Interviewer: One glutamate stands out on this target, sitting on a helix a turn from an arginine and facing the binder's light chain. The protein is a DUF7344 domain-containing protein from Halocatena, possibly just one domain, and the binder is an antibody Fv.

Target: MTGELTIHTESLRSLPDDTAVFESIINFRRRTMIRYMGQLPPDAAVETSELARVCAAVEQDLPLHKVNHQTYRHAYQAVRQRDIPHLADENVLKRHDRDTITRGKAFPVFIELLGAMDGQLD

Starting Fv: VH: EVQLQESGPGLVKPSQSLSLTCTVTGYSITGGFAWNWLRQLPGNKLEWMGYITYDGGTDYNPSLKRRISITRDTSKNQFFLQLNSVTTEDTATYYCARGAVLTGGALDYWGQGTSVTVSS VL: DIQMTQTTSSLSASLGDRVTISCRASQDIYNYLNWYQQKPDGTVKLLIYYASRLYSGVPSRFSGSGSGTDYSLTISNLDQDDIATYFCQQGFYSPFTFGGGTKLEIK

Structure prediction before any mutation:
């Protein structure tokens, strides 16, 4: 009885970064950033402001040109200070000089996870 | 490789509805992106008509909003254009294209285009 | 609606030349400016997105520049395969709008 539970517990312990993966896919801005990067060529390099503007628009369900300045600035601060660092630590994105962002090595895994989530909700 | 192909009748009578199909291969239309209809009117005039997104949302050019409908059949990986009450001014080459959601940018795959004439 | 203006409707140049095609928006489009090539058979390909980003597989002799309301496409070392009509398109304001096109011919 305890041996079977112990075996299952060890299997669960071999799953690194479950909390970090979860935080990447449930956070609305981080999902938006991953999906946006997925619409660009794999080698695309984007600006932090570009990601922030898209996040603000999606959050408000508005076209880009109708996003107010305050919403944009709040998204920009969150994207630059929290979301990009989190996704870079998970190798989903890669940060370069002058706030240039590219896909990281883990990007294909995360875009696939988002596709599976959308299939369930759809 | 992602490919888009338009199909439908090349001749439509005034006051009828124009119906076109875009068949997509190599990518699921529910997998991402916005799935656009465009047309090229005489004089090289490219006009964005509207799109349907991977999750089913639509956005239409206001000039066409009362006449246009874009729908999809995800099981066939197809999306459709319906333009009601056509006139000779709707004579054009029609294209379907894949693009980024929200920005209308990076229309990176286009169909070959299909010519539609509106005439008695 | 945002008007996109390509003041040059036709351009004639020699093989190996460098040509520049201009595009102006009626107001700031924040670099959401794309360039397309339409071949005589009607085939359309994306060349440049976000003002200056070269699309995958496009020859590096194509480049885009500009910001605000003024944008340009430059084709260096002009090749016979570059005979086409070139369109700019803005993607910031819905409805998305295109320039009138610039037809490139080789002397």
């Amino acid at each position: 009885m305890t041996g079977e539970l112990t075996i299952h517990t060890e299997s669960l312990r071999s799953l690194p970064d479950d909390t970090a993966v979860f935080e990447s896919i449930i956070n609305f801005r981080r999902r938006t950033m991953i999906r946006y990067m997925g619409q660009l060529p794999p080698d695309a390099a984007v600006e932090t402001s570009e990601l922030a503007r898209v996040c603000a628009a999606v959050e408000q369900d508005l076209p880009l040109h109708k996003v107010n300045h305050q919403t944009y600035r709040h998204a920009y601060q969150a994207v630059r200070q929290r979301d990009i660092p989190h996704l870079a630590d998970e190798n989903v994105l890669k940060r370069h000089d002058r706030d240039t962002i590219t896909r990281g090595k883990a990007f294909p895994v995360f875009i696939e996870l988002l596709g599976a989530m959308d299939g369930q909700l759809d | 490789e992602v490919q888009l192909q338009e199909s439908g009748p090349g001749l439509v009578k005034p006051s009828q509805s124009l119906s076109l199909t875009c068949t997509v291969t190599g990518y699921s239309i529910t997998g991402g992106f916005a799935w656009n209809w465009l047309r090229q009117l005489p004089g090289n005039k490219l006009e964005w008509m509207g799109y349907i997104t991977y999750d089913g949302g639509t956005d239409y050019n206001p000039s066409l909003k009362r006449r246009i409908s874009i729908t999809r059949d995800t099981s066939k990986n197809q999306f459709f254009l319906q333009l009601n009450s056509v006139t000779t001014e709707d004579t054009a080459t029609y294209y379907c294209a894949r693009g980024a959601v929200l920005t209308g940018g990076a229309l990176d795959y286009w169909g070959q285009g299909t010519s539609v004439t509106v005439s008695s | 609606d945002i008007q996109m203006t390509q003041t040059t409707s036709s351009l004639s140049a020699s093989l190996g030349d460098r040509v520049t095609i201009s595009c102006r928006a009626s107001q700031d489009i924040y670099n959401y400016l794309n360039w397309y090539q339409q071949k005589p058979d009607g085939t359309v390909k994306l060349l440049i997105y976000y003002a200056s980003r070269l699309y995958s597989g496009v020859p590096s002799r194509f480049s885009g520049s500009g910001s605000g309301t003024d944008y340009s496409l430059t084709i260096s070392n002009l090749d016979q395969d570059d005979i086409a009509t070139y369109f700019c398109q803005q993607g910031f304001y819905s409805p998305f709008t295109f320039g009138g096109g610039t037809k490139l011919e080789i002397k």

Designer: That is Glu50. Numbering is sequential along each chain; H: and L: mark the antibody's heavy and light chains, and unprefixed residues are the target's. Nothing here is measured: every structure and effect comes from a computer prediction of the interface.

Interviewer: Would I regret ordering H:L102V/L:S56N?

Designer: Not really; predicted binding is about unchanged. In CDR-H3, leucine grazes Val54, Ala57, Val58 and Leu62, while valine settles against Val54 and Leu64. In CDR-L2, serine brushes Pro41 and Asp43, while asparagine rests on Pro41. The starting sequence remains the working design.

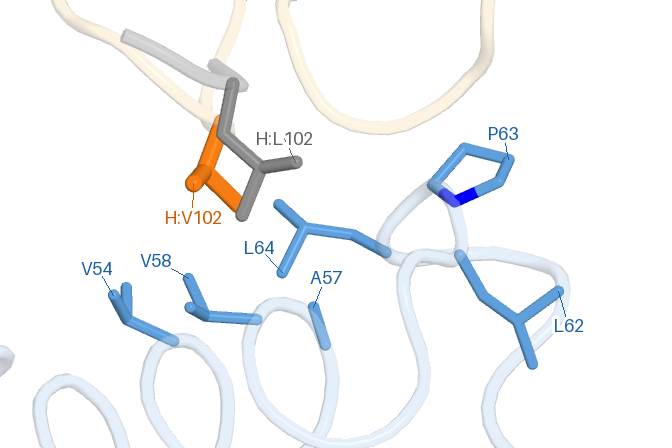
H:L102V near Val54, Ala57 and Leu64, with the old side chain gray, the new one orange and target residues blue. Throughout, dashed lines are the polar contacts of just the one model drawn; the discussion ignores those that don't recur across predictions.

Interviewer: Would you expect H:L102A to bind less well?

Designer: Yes, weaker binding is expected. Alanine reaches only Val54, though H:Thr103 picks up Tyr36. Since the valine candidate holds level, this hydrophobic patch probably needs more than a methyl group. Leucine stays.

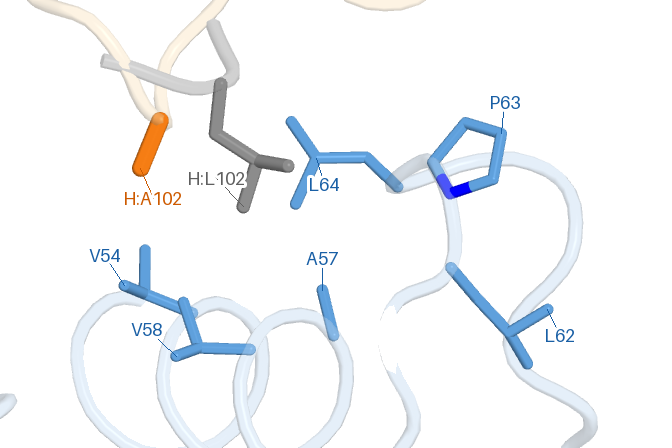
H:L102A beside Val54, Ala57, Val58 and Leu64.

Interviewer: How do you classify H:F33L?

Designer: Neutral, by prediction. This CDR-H1 position loses its packing on Gln39, and the pose shifts. H:Val101 lets go of Gln39 and H:Thr103 of Leu64, while H:Tyr51 hydrogen-bonds to His65 and H:Tyr54 to Asp61. Gains and losses may cancel, and the swap isn't kept.

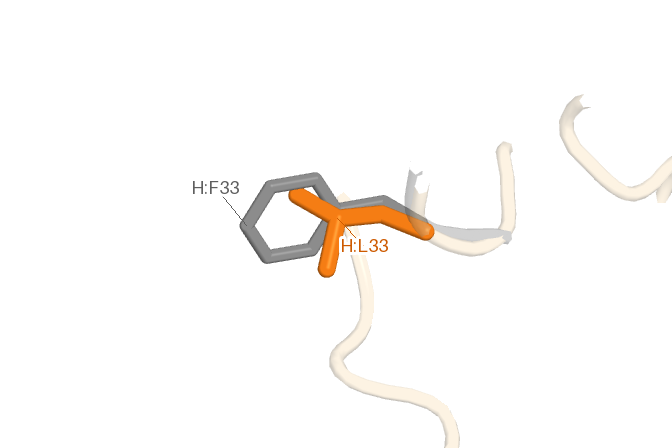
H:F33L, with the old binder laid onto the new pose and no target residue close enough to draw.

Interviewer: Would ordering L:Y49R/L:Y93Q be a mistake?

Designer: No, predicted binding improves. Framework residue L:Tyr49 lies on Pro41; arginine instead packs against Leu40, hydrogen-bonds to the Ala45 backbone and forms a salt bridge with Glu50, which L:Arg53 releases. L:Tyr50 gains hydrogen bonds to Ser49 and the Glu50 backbone. In CDR-L3, glutamine keeps tyrosine's contact with His65. A long, positive side chain plausibly suits this acidic spot, but the swaps share the credit. This becomes the working design.

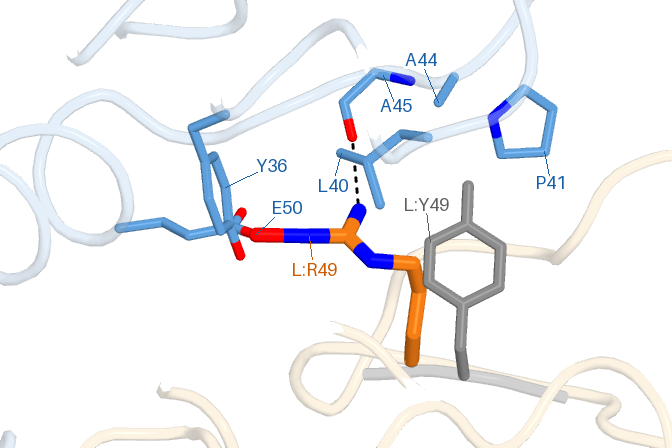
L:Y49R among Leu40, Pro41, Ala45 and Glu50.

Interviewer: Should I anticipate weaker binding from H:A100T/L:Y30S?

Designer: No, the prediction is for better binding. In CDR-H3, alanine only skims Gln39, and the larger threonine packs against it. In CDR-L1, serine mostly gives up tyrosine's contact with Arg53. L:Arg53 also loses Ala45 and a hydrogen bond to the target's Thr100. A closer fit at Gln39 may outweigh those losses, though neither swap is isolated. Both carry forward.

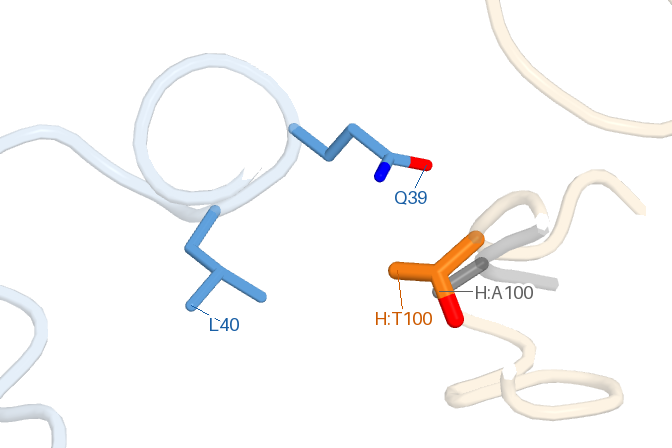
H:A100T next to Gln39 and Leu40.

Interviewer: Where does L:F92P fall: enhancing, reducing or neutral?

Designer: It sharply reduces predicted affinity. The CDR-L3 phenylalanine covers Leu64 and His65, whereas proline reaches only His65. L:Gln93 gains a hydrogen bond there, but L:Tyr50 loses its bonds to Ser49 and Glu50. Proline probably leaves Leu64 less covered and may distort the loop. Phenylalanine stays.

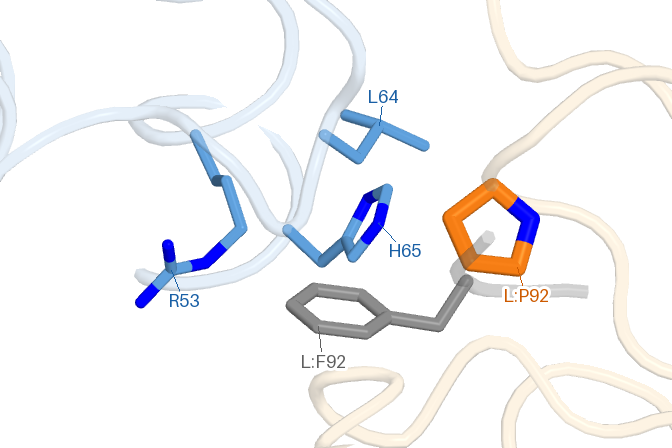
L:F92P facing Arg53, Leu64 and His65.

Interviewer: Is L:Y32R/L:S52K an order I'd regret?

Designer: Probably; predicted binding is far worse, so we drop it. L:Tyr32 in CDR-L1 lies against Arg53 and Leu64, while L:Ser52 in CDR-L2 has no stable contact. The candidate yields no reliable pose, so its new contacts are unknown. Placing a positive charge beside Arg53 is one plausible cause.

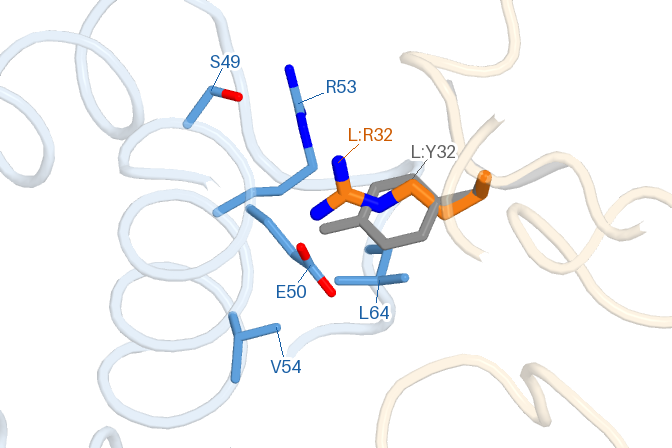
L:Y32R laid onto the earlier design's pose, near Glu50, Arg53 and Leu64.

Interviewer: Would L:S30G/L:R49E be expected to trail the working design?

Designer: Yes, much weaker binding is expected. Glycine loses serine's faint touch on Arg53. Glutamate merely brushes Leu40 and Pro41, without arginine's bonds to Ala45 and Glu50. L:Arg53 bridges to Glu50 again, but L:Tyr50 loses its hydrogen bonds. I suspect repulsion between the glutamates, although glycine could contribute. Neither swap is kept.

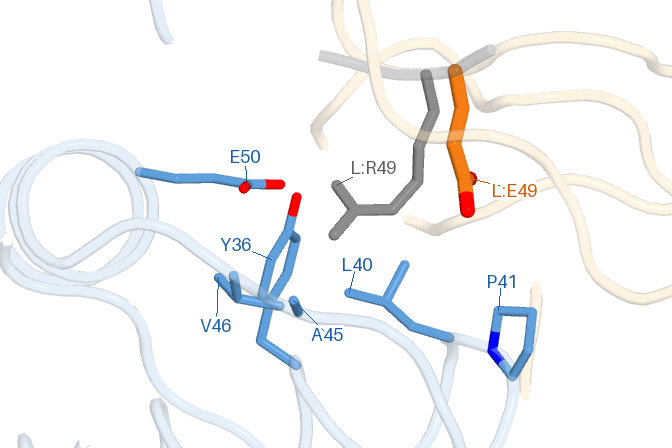
L:R49E near Leu40, Pro41, Ala45 and Glu50.

Interviewer: What class does L:S30Q/L:Y55M belong in?

Designer: Affinity-reducing, as modelled. Glutamine packs against Arg53 and hydrogen-bonds to it, going well beyond serine. Methionine keeps the CDR-L2 tyrosine's contact with Pro41, but L:Ser56 loses its own. Aromatic rings often stack well on proline, which may matter, though these contacts don't clearly explain the drop. The working design stands.

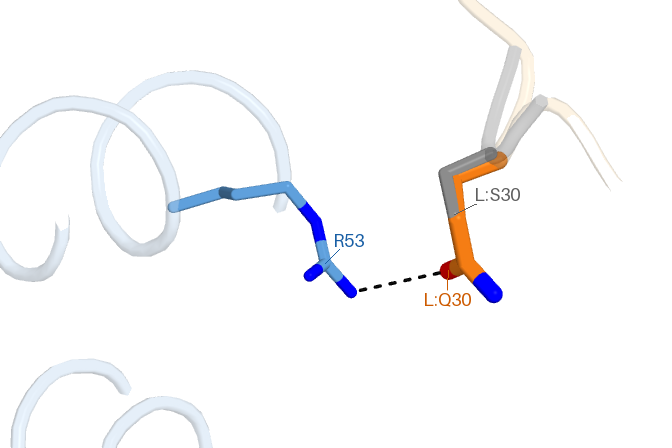
L:S30Q beside Arg53.

Interviewer: Would I be sorry to order H:T103R/L:Y32R?

Designer: Probably; computed binding falls steeply, and we discard it. The CDR-H3 threonine contacts Tyr36 and Leu64, and the tyrosine contacts Arg53 and Leu64. With both arginines, no dependable pose emerges. Both candidates carrying L:Y32R behave this way, which casts suspicion on that swap without isolating it.

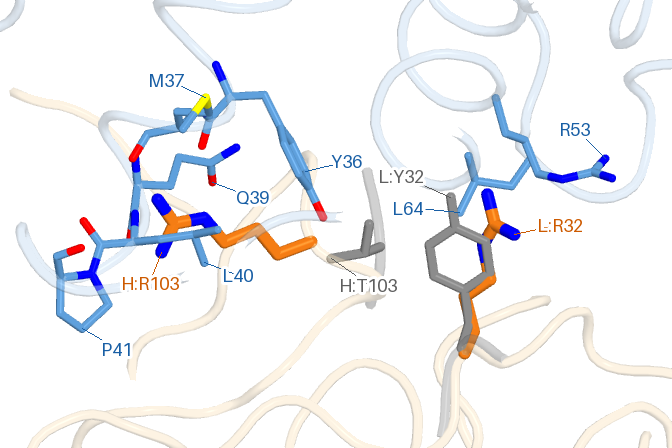
L:Y32R/H:T103R laid onto the earlier design's pose, around Tyr36, Arg53 and Leu64.

Interviewer: Do you anticipate a loss with H:V101T/L:R53N?

Designer: Yes, a large predicted loss. In CDR-H3, H:Val101 makes a backbone hydrogen bond with Gln39; threonine has no lasting contact, and H:Thr100 slips off Gln39 too. In CDR-L2, asparagine exchanges arginine's salt bridge with Glu47 for a hydrogen bond to the Ala45 backbone. Either lost anchor could be responsible, so both residues stay.

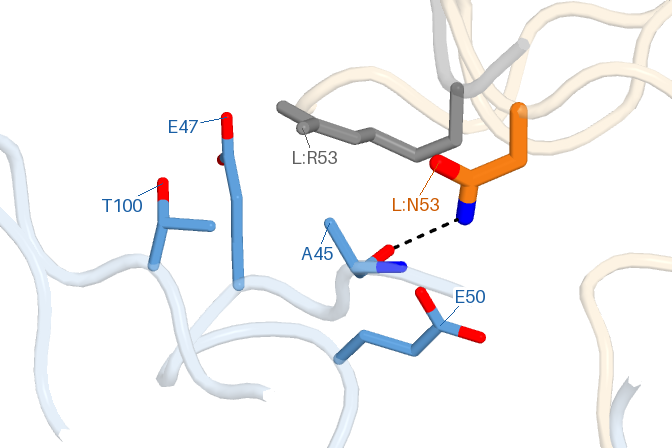
L:R53N near Ala45, Glu47, Glu50 and Thr100.

Interviewer: How would you class H:T100R?

Designer: Strongly affinity-reducing in the prediction. Threonine fits against Gln39, while arginine leaves no trustworthy pose. Alanine and threonine are both accommodated, so arginine is probably too bulky, or its charge too hard to bury. Threonine stays.

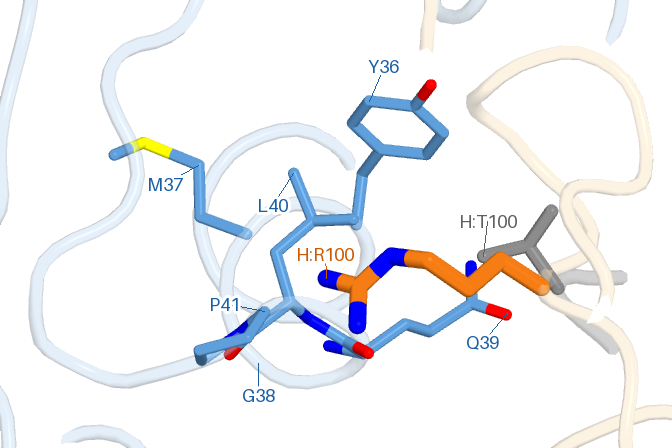
H:T100R laid onto the earlier design's pose, near Tyr36, Gln39 and Leu40.

Interviewer: Would I regret choosing H:T103G?

Designer: No, predicted binding improves. Glycine gives up threonine's packing on Leu64 and only grazes Tyr36, yet L:Arg53 regains Ala45 and its hydrogen bond to the target's Thr100. Removing the side chain may relieve crowding or let CDR-H3 bend more comfortably; the local contacts alone don't explain it. This is now the working design.

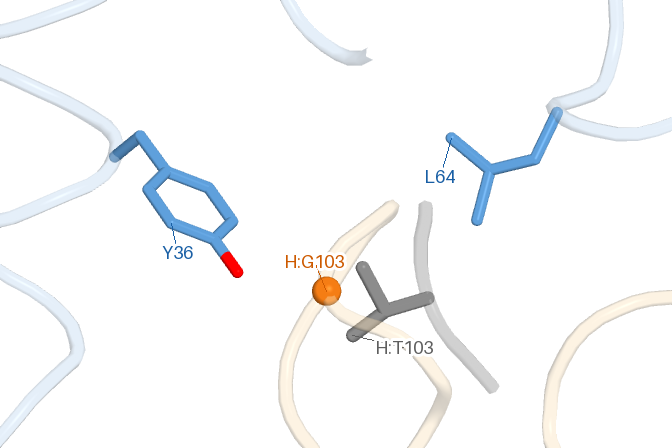
H:T103G near Tyr36 and Leu64.

Interviewer: Would you expect H:F33Q/L:F92S to bind less well?

Designer: Yes, far weaker binding is expected. H:Phe33 rests on Gln39, and L:Phe92 now spans Arg53, Leu64 and His65. With both rings replaced by polar groups, no convincing pose remains. The earlier single swaps point toward L:Phe92 as the costlier loss, though they use different replacements. We keep both rings.

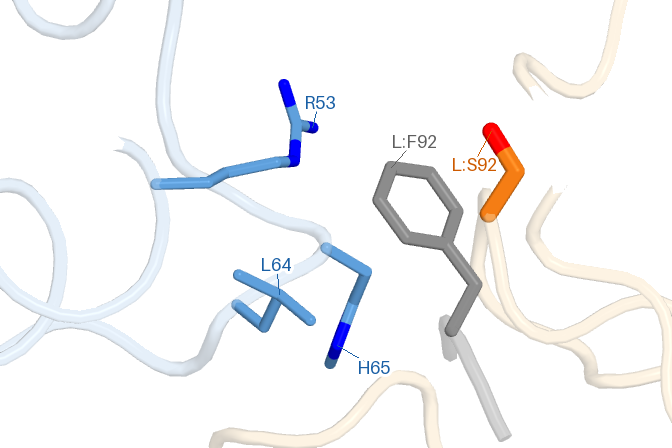
L:F92S by Arg53, Leu64 and His65.

Interviewer: Which design comes out best?

Designer: The one carrying H:A100T/H:T103G/L:Y30S/L:Y49R/L:Y93Q. Its modelled interface is confident, and its predicted binding is far better than the start's.

Final Fv: VH: EVQLQESGPGLVKPSQSLSLTCTVTGYSITGGFAWNWLRQLPGNKLEWMGYITYDGGTDYNPSLKRRISITRDTSKNQFFLQLNSVTTEDTATYYCARGTVLGGGALDYWGQGTSVTVSS VL: DIQMTQTTSSLSASLGDRVTISCRASQDISNYLNWYQQKPDGTVKLLIRYASRLYSGVPSRFSGSGSGTDYSLTISNLDQDDIATYFCQQGFQSPFTFGGGTKLEIK

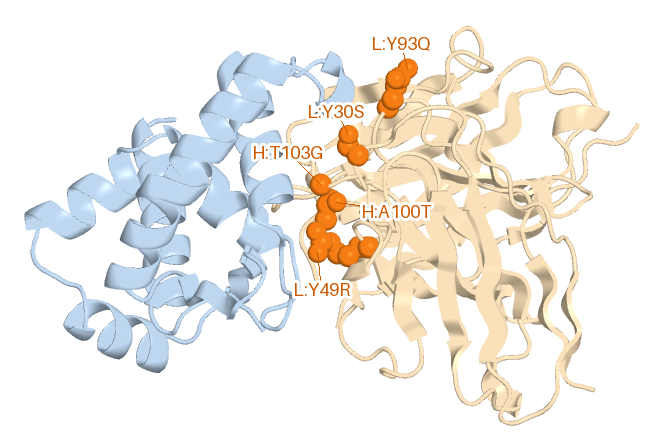
The final complex, with the target pale blue, the binder pale orange and side chains that differ from the start as orange spheres.

Interviewer: So what does this target want from a binder?

Designer: The predictions favor positive charge toward its glutamates, with L:Arg49 meeting Glu50 and L:Arg53 meeting Glu47. They favor aromatic rings alongside: L:Tyr50 by Ser49 and Glu50, L:Tyr55 on Pro41, and L:Tyr32 and L:Phe92 over Arg53 and Leu64. In CDR-H3, they favor compact H:Thr100 and H:Val101 at Gln39, a branched hydrophobic residue like H:Leu102 toward Val54, and glycine at H:103.

They disfavor arginine at H:100, alanine at H:102 and proline at L:92. On evidence from paired swaps only, they also argue against glutamate at L:49, arginine at L:32, serine at L:92 and giving up the salt bridge from L:Arg53.